# Fitting a nanobody to a YraN family protein

The target is a YraN family protein from Chitinophagaceae, possibly a single domain of it: MQQSPFTEEKVELCVLNWLANSGYHLIRRNWQHCQDNVDIIATRANRLHFIGITTKKYPDTGLSCQGMTRKKILSILQASQQYLKCNPQWKEAVVDVLTVTLIREEPADCVLTRNIQMTY

The starting binder is a nanobody of 118 residues: QVKLEESGGGLVQAGGSLRLSCAASGSSFRIGDAGWFRQAPGKEREFVADIYSGNGRTYYADSVKGRFTIYRDNYKNTVYLQMNSLKPEDTAVYYCNAQNSYNNIEYWGQGTQVTVSS

A model of the two together, with the target as the first chain:
């Protein structure tokens, strides 16, 4: 469930700036395969990063409601596998989650959780 | 509470050496994948070196390859950057970047200044 169009645009700009300031080089945005997608495909330090973006509001009133859903994580994993299949030059790849904290609908902080693991 | 702290920076003459250290503070931080980045005034932060915890592989930017060595001491929970044959263009604030292996969250240190005089 997305925020308002204005909040979504502000989050996207915040993420792009955060990536550049953190040494990531963007490859693709919103890459889709069938019904699956990944928000960001980027590189840093000879590793491919498939990054899912999620938001949480401050003050936090429901952690599980604002976190990365299992469905979205599965979607990212399936899309990333297809991307790697088509791009076999990449030997090192991870799936990450970038959590953007919103204060009164304004992006305030970005926290990256690297190399997530799913249990399903 | 949880933070990474760099040390070992300073002023050194060209051709000299420095060793940077990156240690995690707090009892719930075990350094996993880690690396070093640097930022000169008015420039974007650039990759220097990293080391992967699982396989121990290291990677270096072309500009430092052969001069810099990244290594870790798991007993001391510390990552090091040995910088040899330093050049004035190595002058920058050096930042440690590391994943806490207990929660997978990536952290940055506050940076340590390295200044190489000619």
């Amino acid at each position: 469930m997305q925020q308002s169009p204005f909040t979504e645009e502000k989050v996207e700009l915040c993420v792009l700036n955060w990536l550049a300031n953190s040494g990531y080089h963007l490859i693709r945005r919103n890459w889709q395969h069938c019904q699956d997608n990944v928000d960001i495909i980027a590189t840093r330090a000879n590793r491919l990063h498939f990054i899912g973006i999620t938001t949480k509001k401050y003050p936090d009133t429901g952690l599980s409601c604002q976190g990365m859903t299992r469905k979205k994580i599965l979607s990212i994993l399936q899309a990333s596998q297809q991307y790697l299949k088509c791009n076999p030059q990449w030997k090192e790849a991870v799936v990450d989650v970038l959590t953007v904290t919103l204060i009164r609908e304004e992006p305030a902080d970005c926290v990256l959780t690297r190399n997530i693991q799913m249990t399903y | 509470q949880v933070k990474l702290e760099e040390s070992g920076g300073g002023l050194v003459q060209a051709g000299g050496s420095l060793r940077l250290s990156c240690a995690a503070s707090g009892s719930s931080f075990r350094i996993g994948d880690a690396g070093w980045f640097r930022q000169a005034p008015g420039k974007e932060r650039e990759f220097v070196a990293d080391i992967y915890s699982g396989n121990g592989r290291t990677y270096y930017a072309d500009s430092v390859k052969g001069r810099f060595t990244i290594y870790r001491d798991n007993y001391k929970n510390t990552v090091y950057l040995q910088m040899n044959s330093l050049k004035p263009e190595d002058t920058a604030v050096y930042y440690c970047n590391a994943q806490n292996s207990y929660n997978n969250i990536e952290y940055w240190g506050q940076g340590t200044q390295v200044t190489v005089s000619s």

The site spans a helix, strands and loops, and its charged residues include the target's Arg44, Arg47, Glu92 and Arg114. The nanobody's CDR3 loop pairs backbone to backbone with target Leu112 and Arg114, while CDR2 faces target Asn46, Arg47 and Glu92. Aromatic framework residues rest against target Ser22, Arg44 and Ala45. Numbering runs sequentially along each chain and follows no antibody scheme.

All structures and binding outcomes here are computed predictions, not measurements. Each variant is compared with its parent, the best design up to that point.

## 1. What happens when tyrosine 52 shrinks?

The swap is tyrosine 52 to serine, removing a CDR2 ring that lies against target Arg47 and Glu92. The variant ranks higher and becomes the parent.

Ser52 makes no lasting contact, but binder Asp50 gains a salt bridge to target Arg47, while binder Asn97 loses its hydrogen bond to target Arg44. Removing the ring may give the charged pair room to meet.

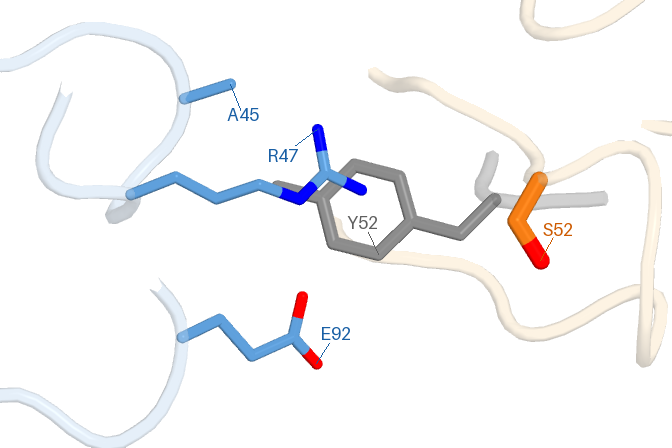
Tyrosine 52 to serine, with the old side chain in gray, the new one in orange, and target Ala45, Arg47 and Glu92 in blue. The close-ups each come from a single predicted structure, whose polar contacts are dashed; a bond that most other predictions lack is treated as absent in the text.

## 2. How do modest swaps in CDR1 and CDR3 add up?

This variant combines aspartate 33 to glutamate, alanine 34 to threonine and asparagine 104 to aspartate. In CDR1, Asp33 grazes target Arg114 and Ala34 has no steady partner. In CDR3, Asn104 shares a backbone hydrogen bond with that arginine.

The combination ranks far lower. It yields no reliable model of the complex, and no single swap can be blamed.

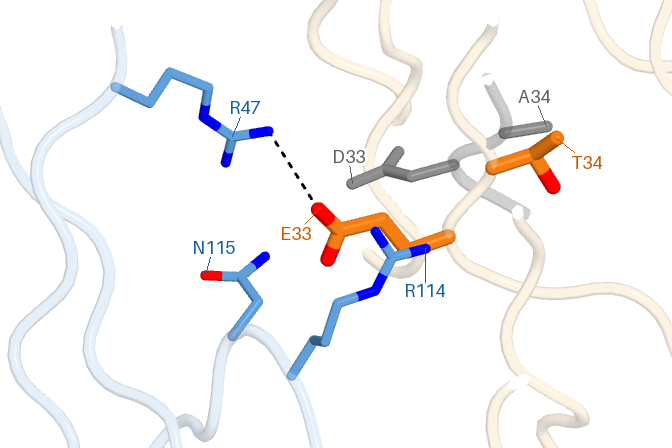
Aspartate 33 to glutamate and alanine 34 to threonine, with target Arg47, Arg114 and Asn115.

## 3. Does the charge at position 106 matter?

Glutamate 106 to glutamine keeps the shape of this CDR3 residue but neutralizes it. Glu106 forms salt bridges with target Arg44 and Arg114, lies against Leu112 and Arg114, and pairs its backbone with that of Leu112.

The swap is predicted to be very harmful, and the nanobody can no longer be placed with confidence. With so little change in size, the lost charge is the likely cause.

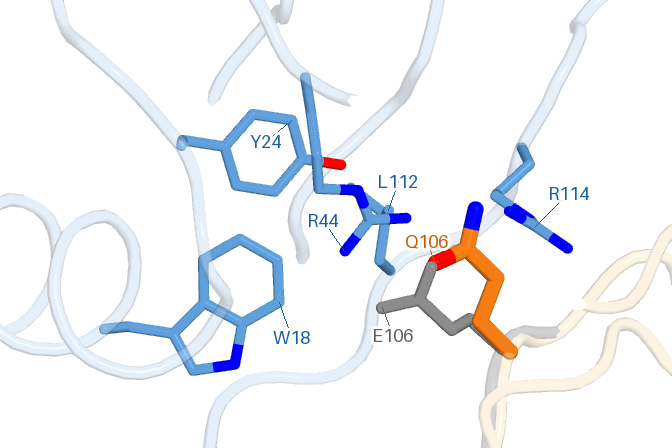
Glutamate 106 to glutamine, overlaid on the parent's pose with target Trp18, Tyr24, Arg44, Leu112 and Arg114.

## 4. What if charges change in all three loops?

The swaps are aspartate 33 to phenylalanine, arginine 57 to histidine and glutamine 99 to arginine. Asp33 brushes target Arg114, Gln99 in CDR3 rests on it, and Arg57 in CDR2 forms a salt bridge with target Glu92.

This variant underperforms badly in silico, with no dependable pose. A new positive charge beside target Arg114 is one suspect, though the swaps cannot be separated here.

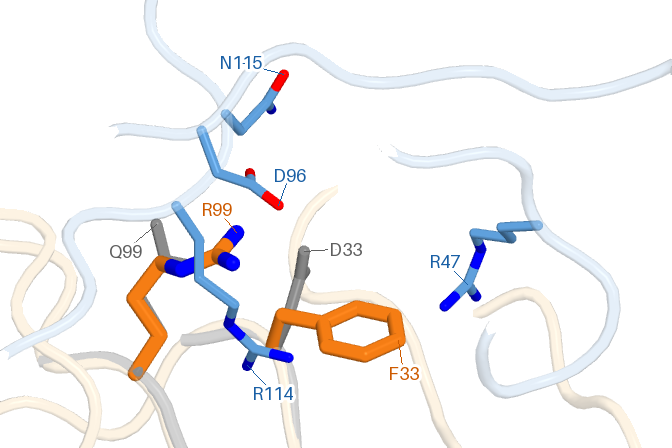
Glutamine 99 to arginine and aspartate 33 to phenylalanine, overlaid on the parent's pose with target Arg47, Asp96, Arg114 and Asn115.

## 5. How does a ring fare at position 97?

Asparagine 97 to tyrosine enlarges a CDR3 residue that only just reaches target Arg44 and Arg114. The result is computed to be unfavorable.

Tyr97 settles against target Arg44, and binder Phe37 and Asp50 gain contact with target Gly23 and Ala45, respectively. These added contacts do not explain the drop.

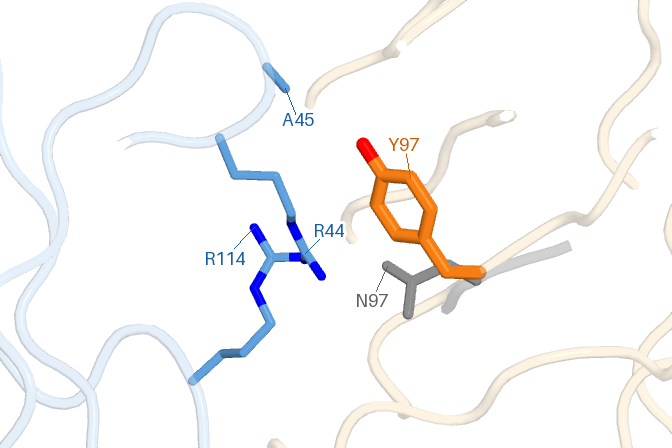
Asparagine 97 to tyrosine, beside target Arg44, Ala45 and Arg114.

## 6. What does a hydroxyl do at position 98?

Alanine 98 to serine adds a small polar group where CDR3 skims target Arg114. The ranking hardly moves, so the parent stays.

Ser98 touches the arginine just as lightly, which suggests the hydroxyl finds little to do. Binder Gln99 stops resting on that arginine, at no evident cost.

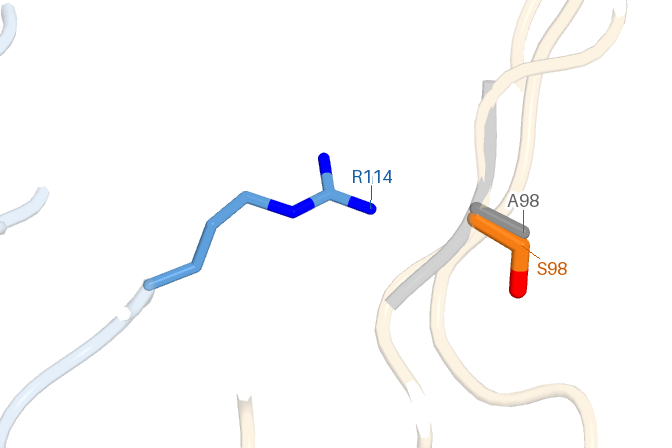
Alanine 98 to serine, next to target Arg114.

## 7. Can tyrosine stand in for arginine 57?

Arginine 57 to tyrosine puts a neutral ring in place of the CDR2 side chain that pairs with target Glu92. The variant ranks lower.

Tyr57 finds no steady partner. Losing a positive charge near the target's glutamate is a plausible reason for the decline.

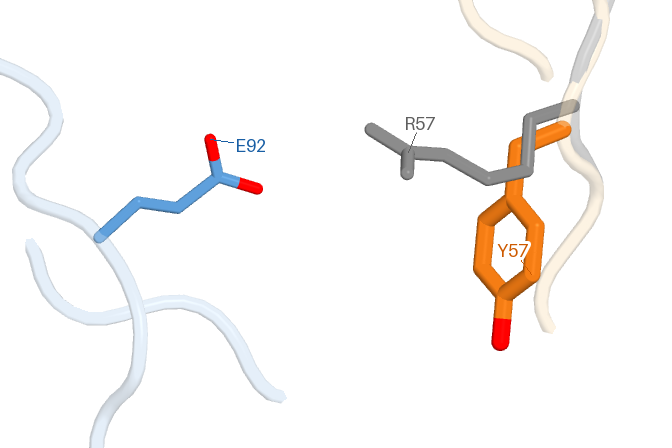
Arginine 57 to tyrosine, with target Glu92.

## 8. What does a charge do at position 105?

Isoleucine 105 to lysine alters a CDR3 residue that sits against target Val111. This swap is predicted to be harmful.

Lys105 still lies on the valine. Binder Tyr59 and Asn97 gain hydrogen bonds to target Asn46 and Arg44, respectively, while Gln99 loses its packing against target Arg114. A lysine probably suits a hydrophobic neighbor less well, especially at a site already rich in positive charge.

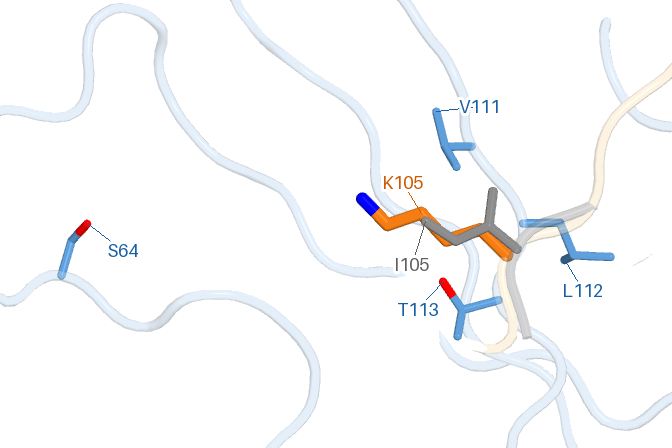
Isoleucine 105 to lysine, with target Ser64, Val111, Leu112 and Thr113.

## 9. What comes of reworking CDR2?

Here aspartate 50 to glutamate joins serine 52 to arginine and tyrosine 59 to asparagine. Asp50 has a salt bridge to target Arg47, Ser52 has no regular contact, and Tyr59 lightly touches target Arg47 and Glu92. The trio outperforms the parent in silico, and all three swaps carry forward.

Glu50 keeps the salt bridge, Asn59 hydrogen-bonds to the backbone of target Ala45, and Arg52 pairs with target Glu92, although it also sits near the like-charged Arg47. The new polar contacts may account for the gain, but this variant cannot say which matters.

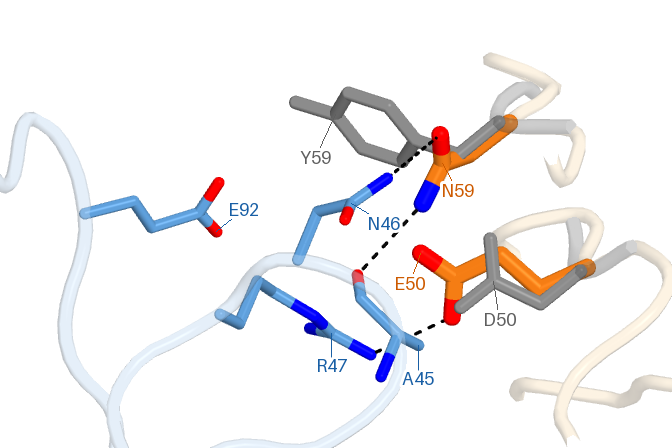
Tyrosine 59 to asparagine and aspartate 50 to glutamate, with target Ala45, Asn46, Arg47 and Glu92.

## 10. How do swaps at 33, 59 and 97 combine?

This variant changes aspartate 33 to tryptophan, asparagine 59 to alanine and asparagine 97 to aspartate. In the parent, Asp33 grazes target Arg114, Asn97 hydrogen-bonds to it, and Asn59 bonds to the backbone of target Ala45.

The set is computed to be strongly unfavorable, and no trustworthy pose emerges. Added bulk, a lost hydrogen bond or the relocated charge could each contribute.

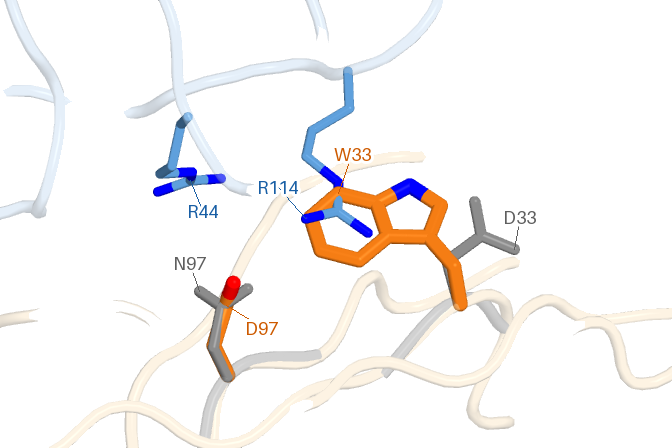
Asparagine 97 to aspartate and aspartate 33 to tryptophan, overlaid on the parent's pose with target Arg44 and Arg114.

## 11. What does arginine 99 do on its own?

Glutamine 99 to arginine now appears alone, replacing a residue in faint contact with target Arg114. It ranks far lower, leaving the nanobody's placement uncertain.

Repulsion or crowding between the arginines is the likely cause. This swap may also have been enough to sink variant 4, though that had a different parent.

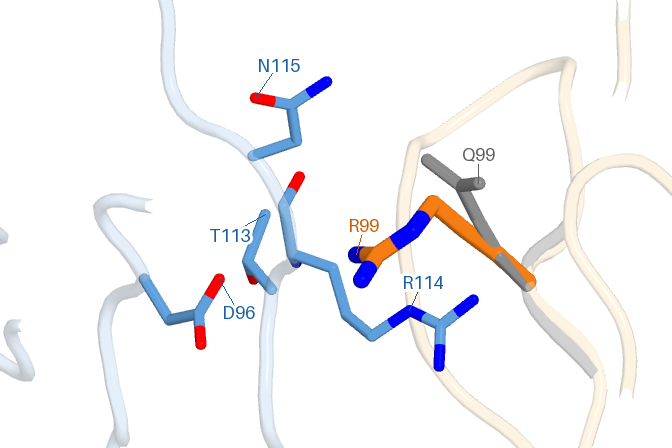
Glutamine 99 to arginine, overlaid on the parent's pose with target Asp96, Thr113, Arg114 and Asn115.

## 12. Does length matter at position 106?

Glutamate 106 to aspartate shortens by one carbon the acid that bridges target Arg44 and Arg114. The variant underperforms in silico, though less severely than the glutamine version did.

Asp106 keeps the backbone bond to target Leu112, the packing and the salt bridge to Arg114, but loses the bridge to Arg44. New contacts from binder Arg52 to target Arg47 and from binder Asn97 to target Arg44 do not compensate. Glutamate's reach appears necessary to span the arginines.

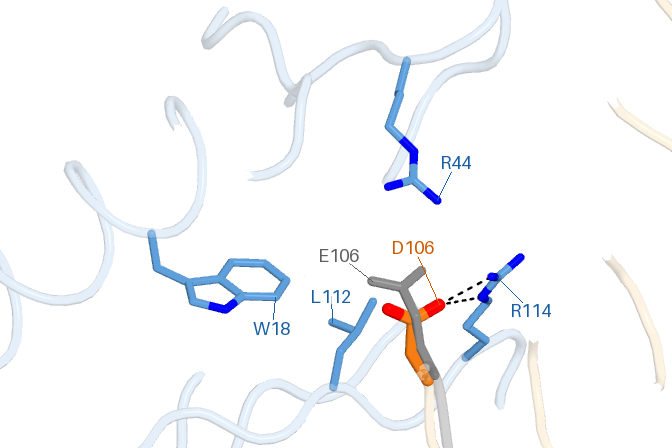
Glutamate 106 to aspartate, among target Trp18, Arg44, Leu112 and Arg114.

## 13. What if position 99 has no side chain?

Glutamine 99 to glycine strips down a residue that only brushes target Arg114. The swap is predicted to be helpful, and this variant becomes the parent.

Gly99 stays in slight contact with the arginine, while the binder's framework Arg45 gains a hydrogen bond to the backbone of target Asn21. Less bulk or a more flexible CDR3 may let the nanobody seat itself a little differently.

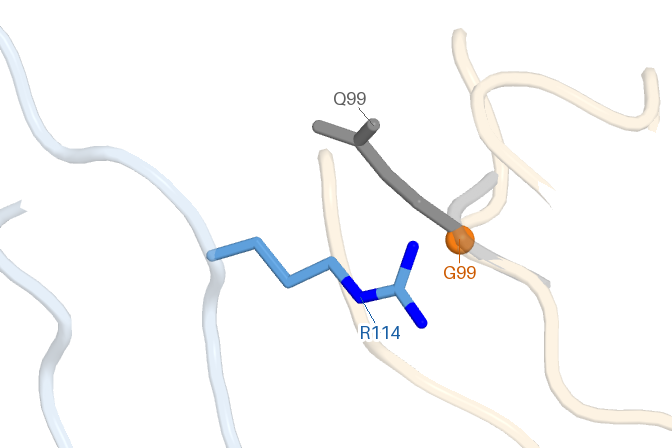
Glutamine 99 to glycine, beside target Arg114.

## 14. Does length matter at position 50?

Glutamate 50 to aspartate restores the original acid in the salt bridge with target Arg47. The two designs rank about level, and Glu50 stays.

Asp50 makes the same bridge. Unlike at position 106, either acid seems long enough for the job.

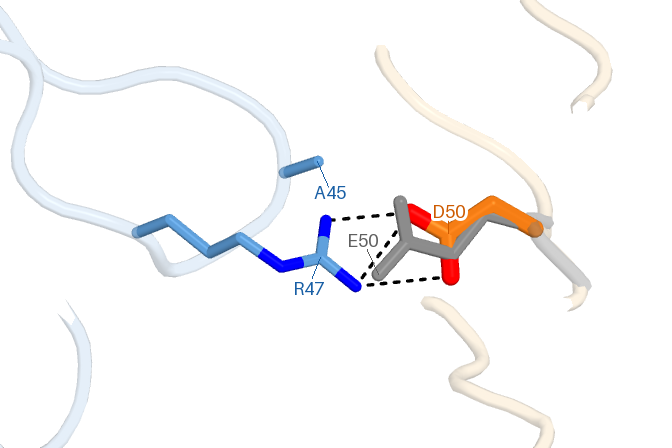
Glutamate 50 to aspartate, with target Ala45 and Arg47.

## 15. How does a hydrophobic residue fare at position 106?

Glutamate 106 to leucine puts a nonpolar side chain where the acid lies against target Leu112 and pairs with Arg44 and Arg114. The swap is computed to be highly unfavorable, with no convincing bound arrangement.

Taken with glutamine and aspartate, this suggests that negative charge comes first here and reach second.

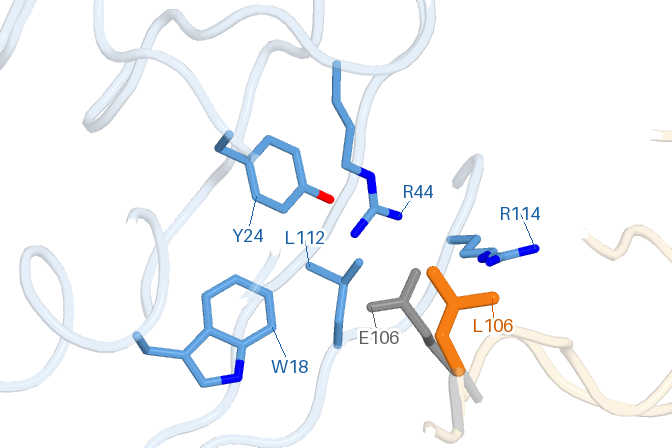
Glutamate 106 to leucine, overlaid on the parent's pose with target Trp18, Tyr24, Arg44, Leu112 and Arg114.

## 16. What happens when position 52 returns to serine?

Arginine 52 to serine removes a side chain that pairs with target Glu92 and sits close to target Arg47. The change is predicted to be harmless but brings no gain, so Arg52 remains.

Ser52 has no stable contact, and binder Asn59 loses a hydrogen bond to target Asn46. The arginine's attraction and repulsion may roughly cancel. Since reverting position 50 also changes little, Asn59 becomes a candidate for the gain in variant 9, although that swap is never tested alone.

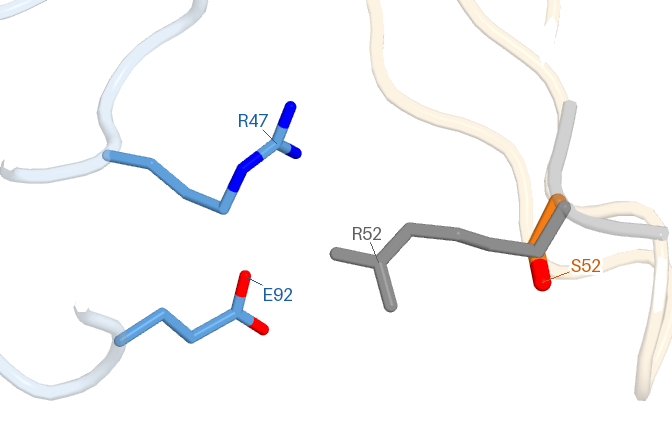
Arginine 52 to serine, near target Arg47 and Glu92.

## 17. What does an acid do at position 99?

Glycine 99 to aspartate places a negative charge where the binder just skims target Arg114. The ranking is essentially unchanged, and the parent keeps Gly99.

Asp99 lies against the arginine and forms a salt bridge with it, and binder Asn104 gains a hydrogen bond to its backbone. The cost of shedding water from the charges, or of losing glycine's flexibility, may offset these gains.

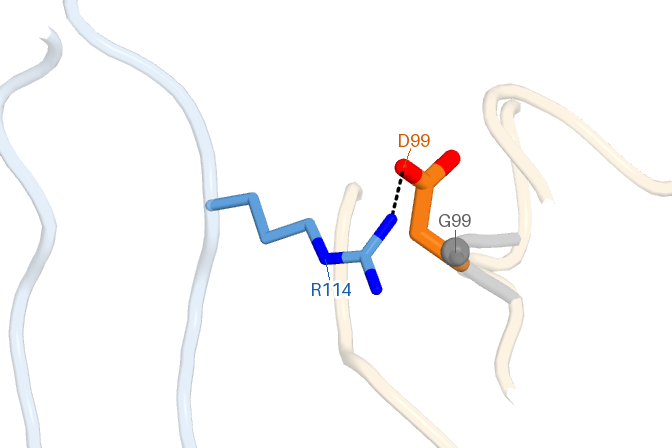
Glycine 99 to aspartate, with target Arg114.

## 18. Can lysine stand in for arginine 57?

Arginine 57 to lysine keeps the positive charge of a residue that forms a salt bridge with target Glu92. The swap is computed to be neutral and is not adopted.

Lys57 holds no steady contact. Tyrosine also loses the bridge yet ranks lower, so a nearby positive charge may matter more than a fixed pairing.

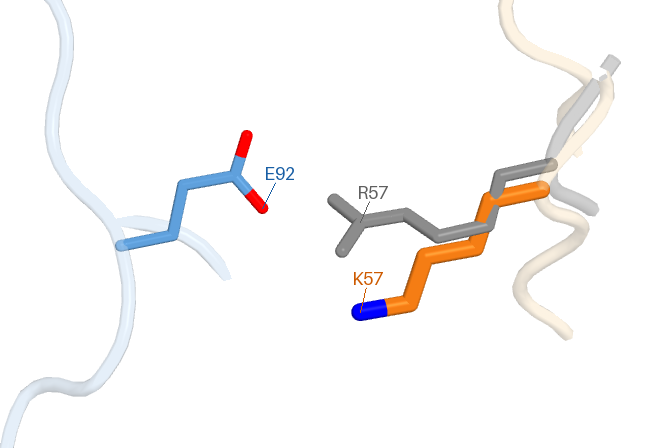
Arginine 57 to lysine, with target Glu92.

## 19. Does size matter at position 105?

Isoleucine 105 to valine trims one carbon from the side chain resting on target Val111. The variant ranks alongside the parent, which retains Ile105.

Val105 makes only glancing contact with target Val111, Leu112 and Thr113. Given the lysine result, hydrophobic character or a strand-favoring branched shape seems to count for more than close packing.

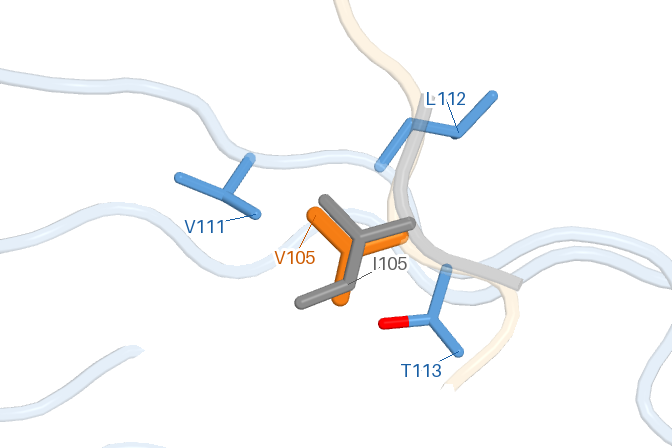
Isoleucine 105 to valine, beside target Val111, Leu112 and Thr113.

## What does this target want from a binder?

The best design overall is variant 13: QVKLEESGGGLVQAGGSLRLSCAASGSSFRIGDAGWFRQAPGKEREFVAEIRSGNGRTNYADSVKGRFTIYRDNYKNTVYLQMNSLKPEDTAVYYCNAGNSYNNIEYWGQGTQVTVSS

It differs from the start by aspartate 50 to glutamate, tyrosine 52 to arginine, tyrosine 59 to asparagine and glutamine 99 to glycine. It ranks far higher than the starting nanobody, and its interface is predicted with confidence.

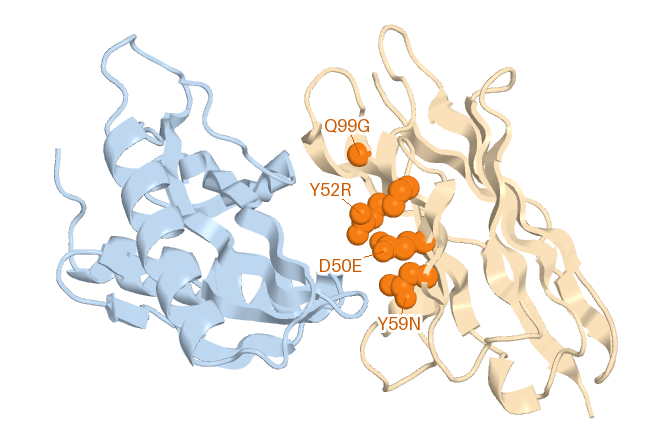
The final complex, with the target in pale blue, the binder in pale orange and the side chains that differ from the start as orange spheres.

Above all, the predictions favor glutamate at binder position 106, with the charge and reach to engage target Arg44 and Arg114. It sits in a stretch of CDR3 that pairs with the target's backbone, where position 105 does best with isoleucine or valine beside target Val111. Framework Phe37, Phe47 and Trp108 add packing in the model, though no swap tests them.

In CDR2, the predictions favor either acid at 50 facing target Arg47 and a positive residue at 57 near target Glu92. Serine outranks tyrosine at 52, and arginine does about as well as serine. Asparagine at 59 offers hydrogen bonds to target Ala45 and Asn46, with its individual worth unproven.

Near target Arg114, glycine or aspartate suits binder position 99. The predictions weigh most heavily against arginine there and against a neutral residue at 106. They also disfavor aspartate at 106, tyrosine at 57 or 97, and lysine at 105. Every variant that alters binder Asp33 ranks far lower, but each carries other swaps, so that residue's own role remains open.